Mutating an antibody Fv against an RNA polymerase alpha subunit C-terminal domain-containing protein

The target is an RNA polymerase alpha subunit C-terminal domain-containing protein from Bacillota, possibly one domain of it: METFYKPLTPAFRSDITAGIHKNMTELNACQPNALVNIQKIGLIQLEKLINALPDGYPIPLERRSGE

The starting Fv, numbered sequentially along each chain, with H: and L: marking its heavy and light residues and target residues left unprefixed: VH: EVQLVESGGGLVQPGGSLRLSCAASGFEFKVSRMNWVRQAPGKGLEWVGEILRSKDKVTTHYAESVKGRFTISRDDSKNSLYLQMNSLKTEDTAVYYCARMASGAAVANFFFYQTSPWGQGTTVTVSS VL: DIVMTQTPLSLSVTPGQPASISCKSSQSLLDEYGDNYLNWVLQKPGQSPQRLIYEVSIRDSGVPDRFSGSGSGTDFTLKISRVEAEDVGVYYCMQSYDLTTFGQGTKLEIK

Here is the predicted structure of the unmutated complex.
């Protein structure tokens, strides 16, 4: 496992936000329960954080070597 | 269901103008990077440009072949993407697709898989 | 502009036989943060393009496992282990490292 730091460009922020909203849509289609609700809350907070970070902020990414 | 539907194609003379529309449904259009891609008759795919929103700022990029002549815009309240084409040339003759071409690399580390839908295309013919 | 070069440009394959398509980029598509921006797109006759493979080797949802992608930096390969009639169409490699560009396309036919 290696950690890379990718700058939060406008394009990267947009891609993260689109992924958050897709995951939220999928969770909204699930049968409501405590775990689903916790995940929704987490996604809402993640979007707030991503939008509050400045352009260029180093976002950590983990990648498997050789795969 | 995810859908992209282009419209506004037609026959136009060189030097003319035409505006294409793309109606989106079934996904969060406002947060999506959107693209125009074209395909000349019997030819391959050529990227035209992109538009995205990051926070409150809208950003566009264009292929060199269309820069200065084409303008991409969006109306997030109508889930609609537009391509304004000015100073049209015969080499602009093509089928024009709107598409969401999501990057898989960044999503793989933070988010689940995201689809990459394409519309069915609208035909623009630039001819005397 | 990153130039994407495909070989062959046309391929005629007997059903059940393997097929292989090469794509070369004029510069590395692997960024300094470990992301690799190579995708494969298929356009079936009379249809809009559809993405098959992203990040070099990851199949899109619903893509049969007879499709596989591999490669690194500048050299990439799409393989079909056993070609079927439904696989006919034009295959494009596509980069999204710097803007977006497509290869010329490889037309796959059944013969």
């Amino acid at each position: 496992m290696e950690t890379f730091y990718k700058p939060l460009t406008p394009a990267f922020r947009s891609d993260i936000t689109a992924g958050i909203h897709k995951n939220m849509t999928e969770l909204n289609a699930c049968q409501p329960n405590a775990l689903v609700n916790i995940q929704k809350i987490g996604l809402i907070q993640l979007e707030k954080l991503i939008n509050a970070l400045p352009d260029g902020y180093p976002i950590p990414l983990e990648r498997r070597s050789g795969e | 269901e995810v859908q992209l539907v282009e419209s506004g194609g037609g026959l136009v003379q060189p030097g003319g103008s035409l505006r294409l529309s793309c109606a989106a449904s079934g996904f969060e259009f406002k947060v999506s990077r959107m693209n125009w891609v074209r395909q000349a008759p019997g030819k391959g795919l050529e990227w035209v440009g992109e538009i995205l929103r990051s926070k409150d700022k809208v950003t566009t990029h264009y292929a060199e072949s269309v820069k200065g002549r084409f303008t991409i815009s969006r109306d997030d309240s109508k889930n609609s993407l537009y391509l304004q084409m000015n100073s049209l040339k015969t080499e602009d003759t093509a089928v024009y697709y709107c598409a969401r071409m999501a990057s898989g690399a960044a999503v793989a580390n933070f988010f689940f898989y995201q689809t990459s839908p394409w519309g069915q295309g609208t035909t623009v013919t630039v001819s005397s | 502009d990153i130039v994407m070069t495909q070989t062959p440009l046309s391929l005629s394959v007997t059903p059940g036989q393997p097929a292989s398509i090469s794509c070369k980029s004029s510069q590395s598509l692997l960024d300094e943060y470990g992301d690799n921006y190579l995708n494969w797109v298929l356009q079936k006759p009379g249809q809009s393009p559809q993405r098959l493979i992203y990040e070099v080797s990851i199949r899109d949802s619903g893509v049969p496992d007879r499709f596989s992608g591999s490669g690194s930096g500048t050299d990439f390969t799409l393989k079909i282990s056993r070609v079927e009639a439904e696989d006919v169409g034009v295959y494009y490699c596509m980069q999204s490292y710097d803007l977006t560009t497509f290869g010329q396309g490889t037309k796959l036919e059944i013969k």

Every structure and outcome here is a computed prediction, and none rests on a binding measurement.

What happens when L:Y37N removes a CDR-L1 tyrosine that hydrogen bonds to target K6? Predicted binding is improved, and the mutant becomes the parent sequence. The asparagine makes no lasting contact with the target, but L:Y33 now rests against F4 and H:E28 against K22. The smaller residue may let the interface settle differently, though its own contacts do not explain the gain.

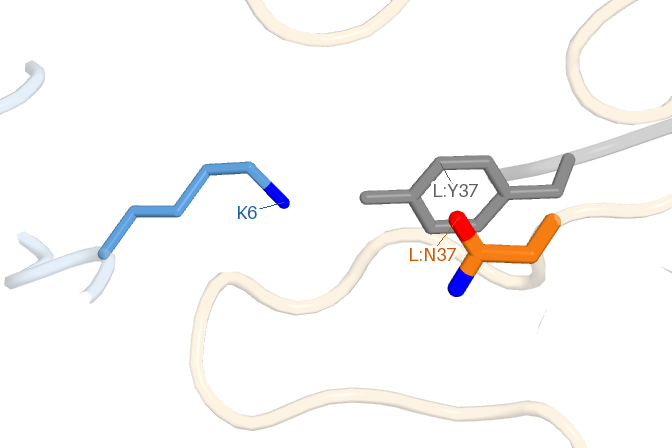
L:Y37N beside target K6, with the old side chain in gray, the new one in orange and the target in blue. Throughout, dashed lines are the polar contacts of just the one model drawn; only those that persist from model to model count as bonds in the text.

H:V31 in CDR-H1 lies against T17, A18 and H21 on a target helix, while L:D35 in CDR-L1 forms a salt bridge with R63. How do H:V31M and L:D35W fare together? Predicted binding is reduced, so the parent sequence stays. Methionine loses T17, and tryptophan trades the salt bridge for contact with F4, K6 and L61. Either loss could be responsible.

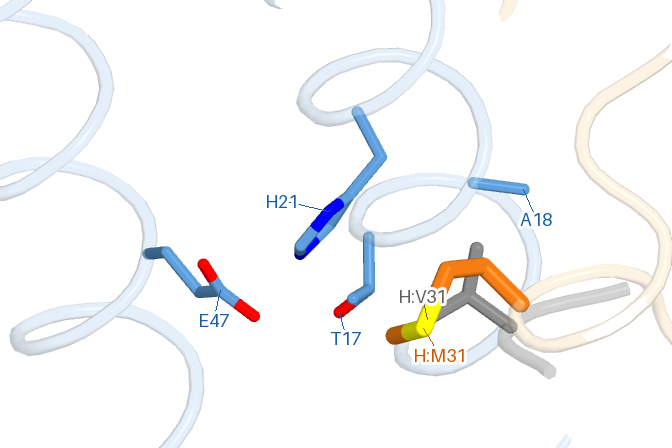
H:V31M with target T17, A18, H21 and E47.

What does H:V31L do alone at that same patch of T17, A18 and H21? Predicted binding is probably reduced, and valine is kept. Leucine still meets A18 and H21 and adds a backbone hydrogen bond to S14, but it too loses T17. The compact valine may fit this helix surface more closely than a longer side chain.

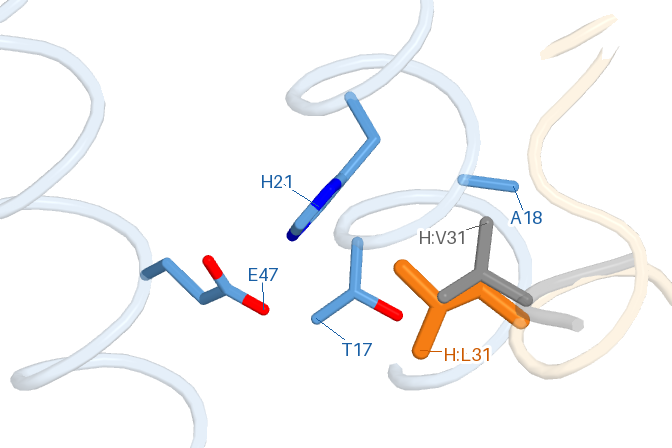
H:V31L with target T17, A18, H21 and E47.

H:K55 in CDR-H2 touches N51 and the similarly charged R13, and hydrogen bonds to the backbone of target L53. H:F111 in CDR-H3 sits against I16, G19 and I20. What follows from H:K55Y with H:F111D? The pair reduces predicted binding and is dropped. No reliable bound arrangement emerges, so there are no new contacts to read. Putting a charge on a nonpolar patch is a plausible cause, but the tyrosine may contribute.

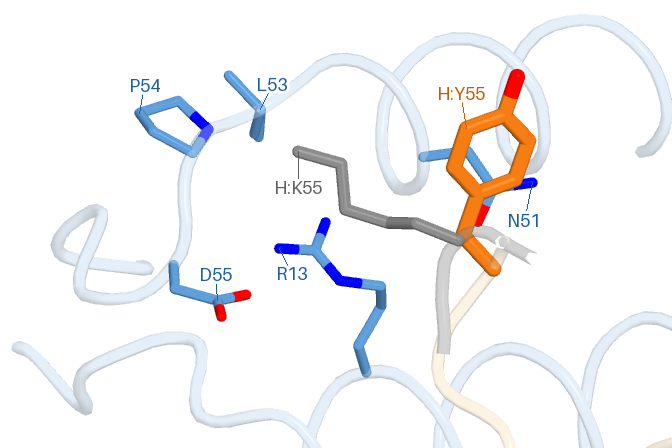
H:K55Y with target R13, N51, L53, P54 and D55.

Suppose H:K55G removes that lysine beside R13, while H:F112G removes a CDR-H3 ring that only grazes N23. What is the result? Predicted binding is greatly improved, and both glycines enter the parent sequence. They hardly contact the target, but H:R53 and H:F111 gain backbone hydrogen bonds to S14 and N23, respectively, and H:S103 meets D15. Relief of charge repulsion and greater freedom for the loops are likely reasons, although neither mutation can be credited alone.

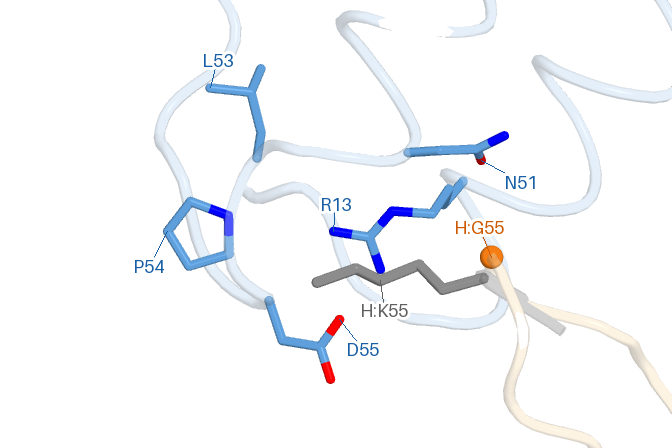
H:K55G with target R13, N51, L53, P54 and D55.

How about H:V31S, at the valine covering T17, A18 and H21, with H:R100F, at a CDR-H3 arginine that just brushes A18? Predicted binding is greatly reduced, and neither is kept. Serine retains the helix contacts and adds hydrogen bonds to H21 and, through the backbone, S14. Phenylalanine finds no stable partner, and H:F110 leaves L61. The contacts do not readily explain so large a loss; the arginine might help shape its loop.

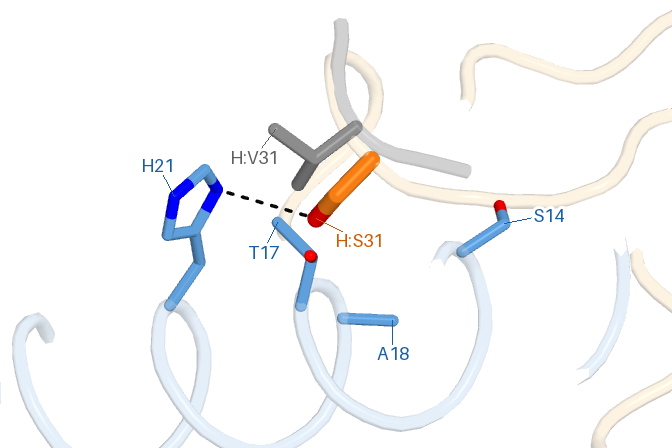
H:V31S with target S14, T17, A18 and H21.

H:L52 in CDR-H2 spans P10, A11 and S14, and H:G112 lies at the edge of K22. What do H:L52V and H:G112E bring? The result is greatly reduced predicted binding, and the parent sequence stands. The shorter valine reaches only P10, the glutamate lands near the negative E26, and H:F111 loses its backbone hydrogen bond to N23. Lost packing and repulsion may both matter.

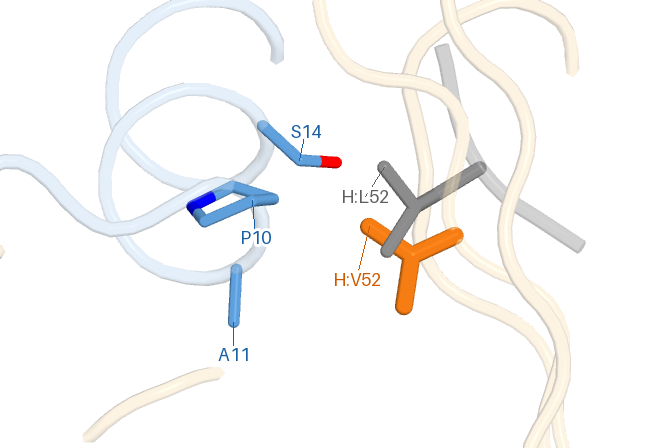
H:L52V with target P10, A11 and S14.

Neither H:G104 nor H:N109 in CDR-H3 holds a steady contact with the target. What if H:G104D and H:N109E make both acidic? Predicted binding is improved, and the pair is carried forward. H:D104 forms a salt bridge with K6 and leans on F12, though it also approaches the negative D15. H:E109 pairs with R63. Matching these positive target residues seems to outweigh the repulsion from D15.

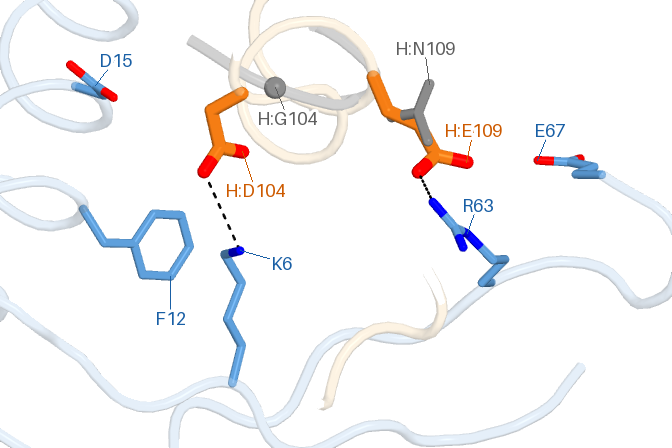
H:G104D and H:N109E with target K6, F12, D15, R63 and E67.

H:S32 in CDR-H1 makes only glancing contact with A18. How does an acid fare here, in H:S32D? This mutant has reduced predicted binding and is set aside. The aspartate skims S14 and A18 without finding a positive partner, while H:E28 loses its hold on H21, K22 and T25. The added charge may displace the nearby glutamate.

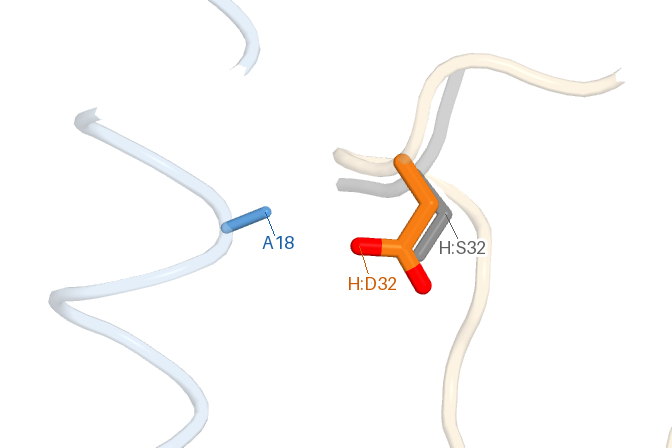
H:S32D with target A18.

In the parent sequence, H:E28 of CDR-H1 lies along H21 and K22 and hydrogen bonds to T25, whereas L:Y97 of CDR-L3 has no regular target contact. What comes of H:E28K with L:Y97L? Predicted binding is reduced, and both are discarded. Lysine touches and hydrogen bonds to H21 but gives up K22 and T25, and leucine stays out of contact. A positive charge may suit the neighborhood of K22 poorly, though an indirect effect of L:Y97L is possible.

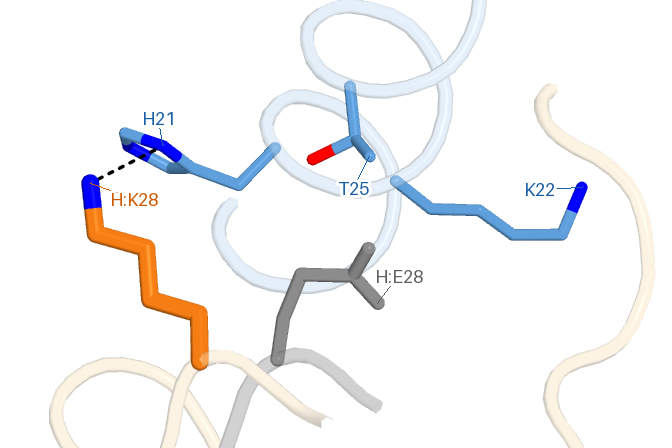
H:E28K with target H21, K22 and T25.

H:D104 pairs with K6 and touches F12 close to D15, and L:E32 in CDR-L1 rests on P7. What is the effect of H:D104S with L:E32D? They reduce predicted binding, leaving the parent sequence in place. Serine loses the salt bridge and scarcely reaches F12 or D15, while the shorter light chain acid leaves P7. Any relief from repulsion by D15 apparently fails to cover these losses.

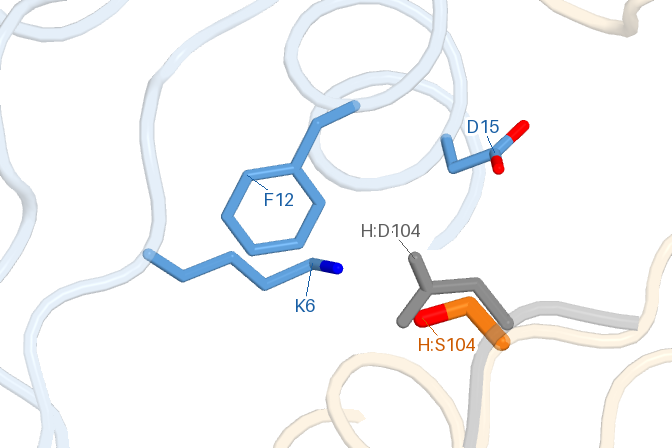
H:D104S with target K6, F12 and D15.

And if H:D104L alone replaces the aspartate among K6, F12 and D15? Predicted binding is again reduced, so aspartate stays. Leucine keeps F12 and makes a backbone hydrogen bond to D15, but the salt bridge is gone and L:Y33 also loses K6. Together with the serine mutant, this suggests that the position is valuable for its charge pairing.

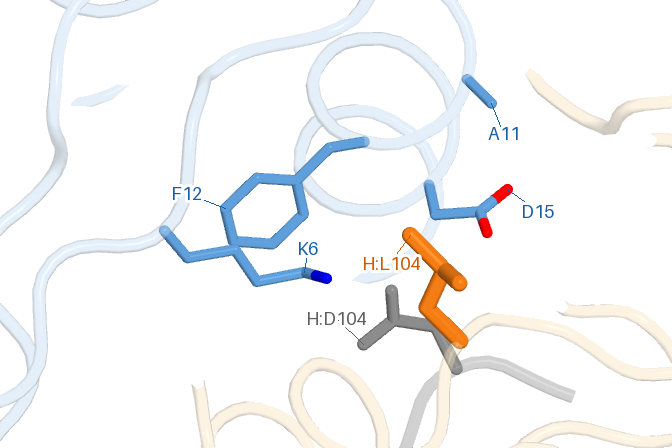
H:D104L with target K6, A11, F12 and D15.

H:V31 covers T17, A18 and H21, and H:V107 in CDR-H3 nestles against F12, D15 and I16. How does the design respond to H:V31Q with H:V107F? Its predicted binding is greatly reduced, and both valines remain. Glutamine preserves the helix contacts and adds a backbone hydrogen bond to S14, but phenylalanine keeps only D15. H:D104 also loses F12, and H:F111 loses L46. The ring may be too bulky for the loop to seat well, although its effect is not isolated.

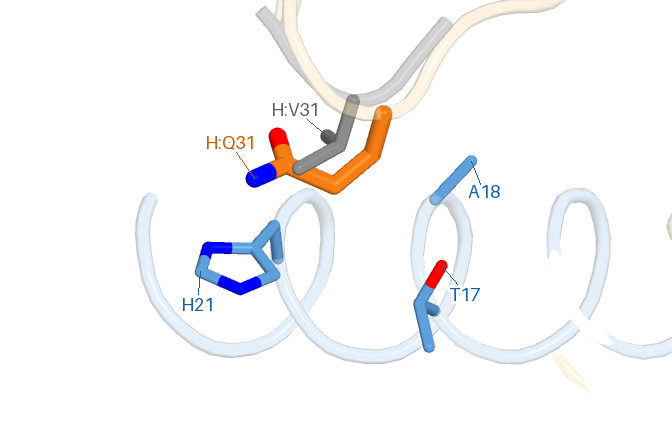
H:V31Q with target T17, A18 and H21.

H:S54 in CDR-H2 touches P10 and hydrogen bonds to R13, while H:E28 engages H21, K22 and T25. Where do H:E28L and H:S54W lead? Predicted binding is greatly reduced, and the mutant is dropped. Leucine retains only H21, and tryptophan lies against R13 without the hydrogen bond or the P10 contact. Hydrophobic bulk seems a poor substitute for polar contacts at one or both sites.

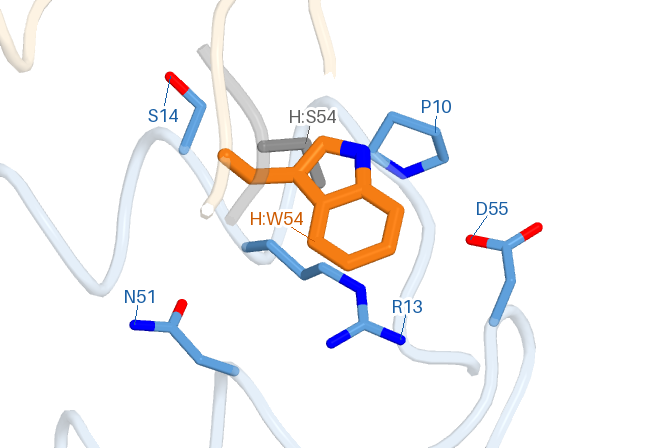
H:S54W with target P10, R13, S14, N51 and D55.

What if H:E28L, at the same H21, K22 and T25 site, comes with H:E109P, replacing a salt bridge partner of R63? Here too predicted binding is greatly reduced, and both glutamates are kept. Leucine again holds only H21, and proline has no persistent target contact. Both lost interactions could contribute, and proline may also constrain CDR-H3. H:E28L is common to these two mutants, which makes it suspect without proving it the cause.

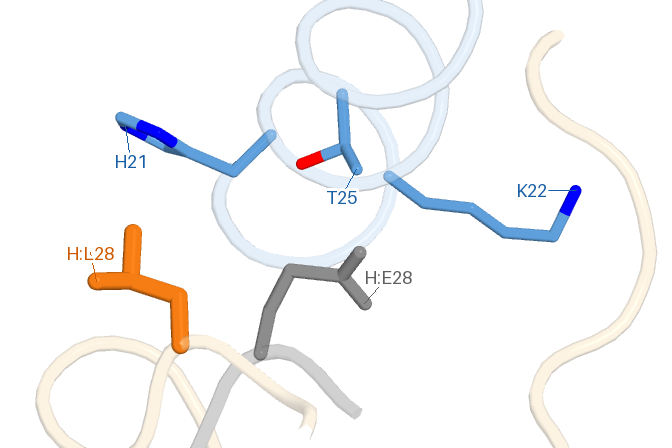
H:E28L with target H21, K22 and T25.

H:G112 only brushes K22. What happens when H:G112Y puts a ring back at this position? Predicted binding is reduced, and glycine stays. The tyrosine makes a backbone hydrogen bond to K22, but its neighbor H:Y113 loses its own, so the bond merely moves. Glycine may permit a loop shape that larger residues hinder, which would also fit the results with phenylalanine and glutamate.

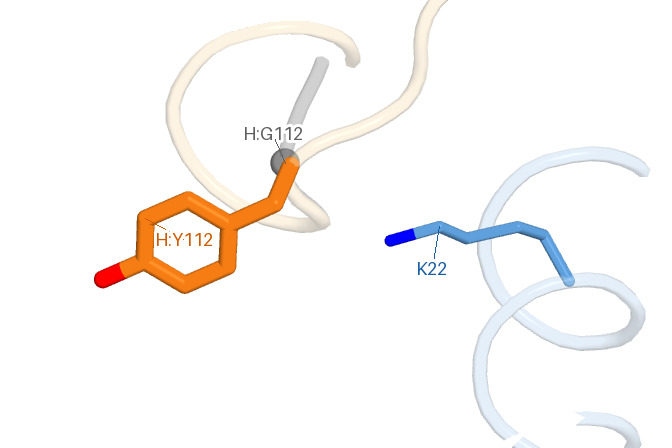
H:G112Y with target K22.

The best design carries L:Y37N, H:K55G, H:F112G, H:G104D and H:N109E, and has a confidently modelled interface and greatly improved predicted binding over the start: VH: EVQLVESGGGLVQPGGSLRLSCAASGFEFKVSRMNWVRQAPGKGLEWVGEILRSGDKVTTHYAESVKGRFTISRDDSKNSLYLQMNSLKTEDTAVYYCARMASDAAVAEFFGYQTSPWGQGTTVTVSS VL: DIVMTQTPLSLSVTPGQPASISCKSSQSLLDEYGDNNLNWVLQKPGQSPQRLIYEVSIRDSGVPDRFSGSGSGTDFTLKISRVEAEDVGVYYCMQSYDLTTFGQGTKLEIK

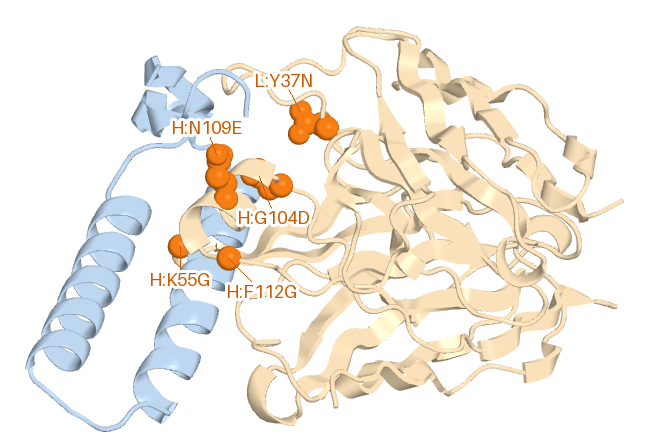
The whole final complex, with the target in pale blue, the binder in pale orange and the side chains that differ from the start as orange spheres.

The predictions favor a binder that meets target K6 and R63 with acids: H:D104 and L:D31 for K6, and H:E109 and L:D35 for R63. Along the helix from P10 to N23, they favor closely fitting nonpolar side chains. H:L52 covers P10, A11 and S14, H:V31 covers T17, A18 and H21, H:V107 meets F12 and I16, and H:F111 lies over I16, G19 and I20. The aromatic H:F110 and L:Y33 add packing around L61, while the polar H:E28 and H:S54 supply hydrogen bonds to T25 and R13.

The predictions also favor smaller residues in places, with glycine at H:55 and H:112 and asparagine at L:37. They argue against a positive charge beside R13, and against acids without a positive partner, as at H:32, H:111 and H:112. Replacing H:V31, shortening H:L52 and putting large rings at H:54, H:107 or L:35 also look best avoided, though most of these cautions come from paired mutations and remain inferences.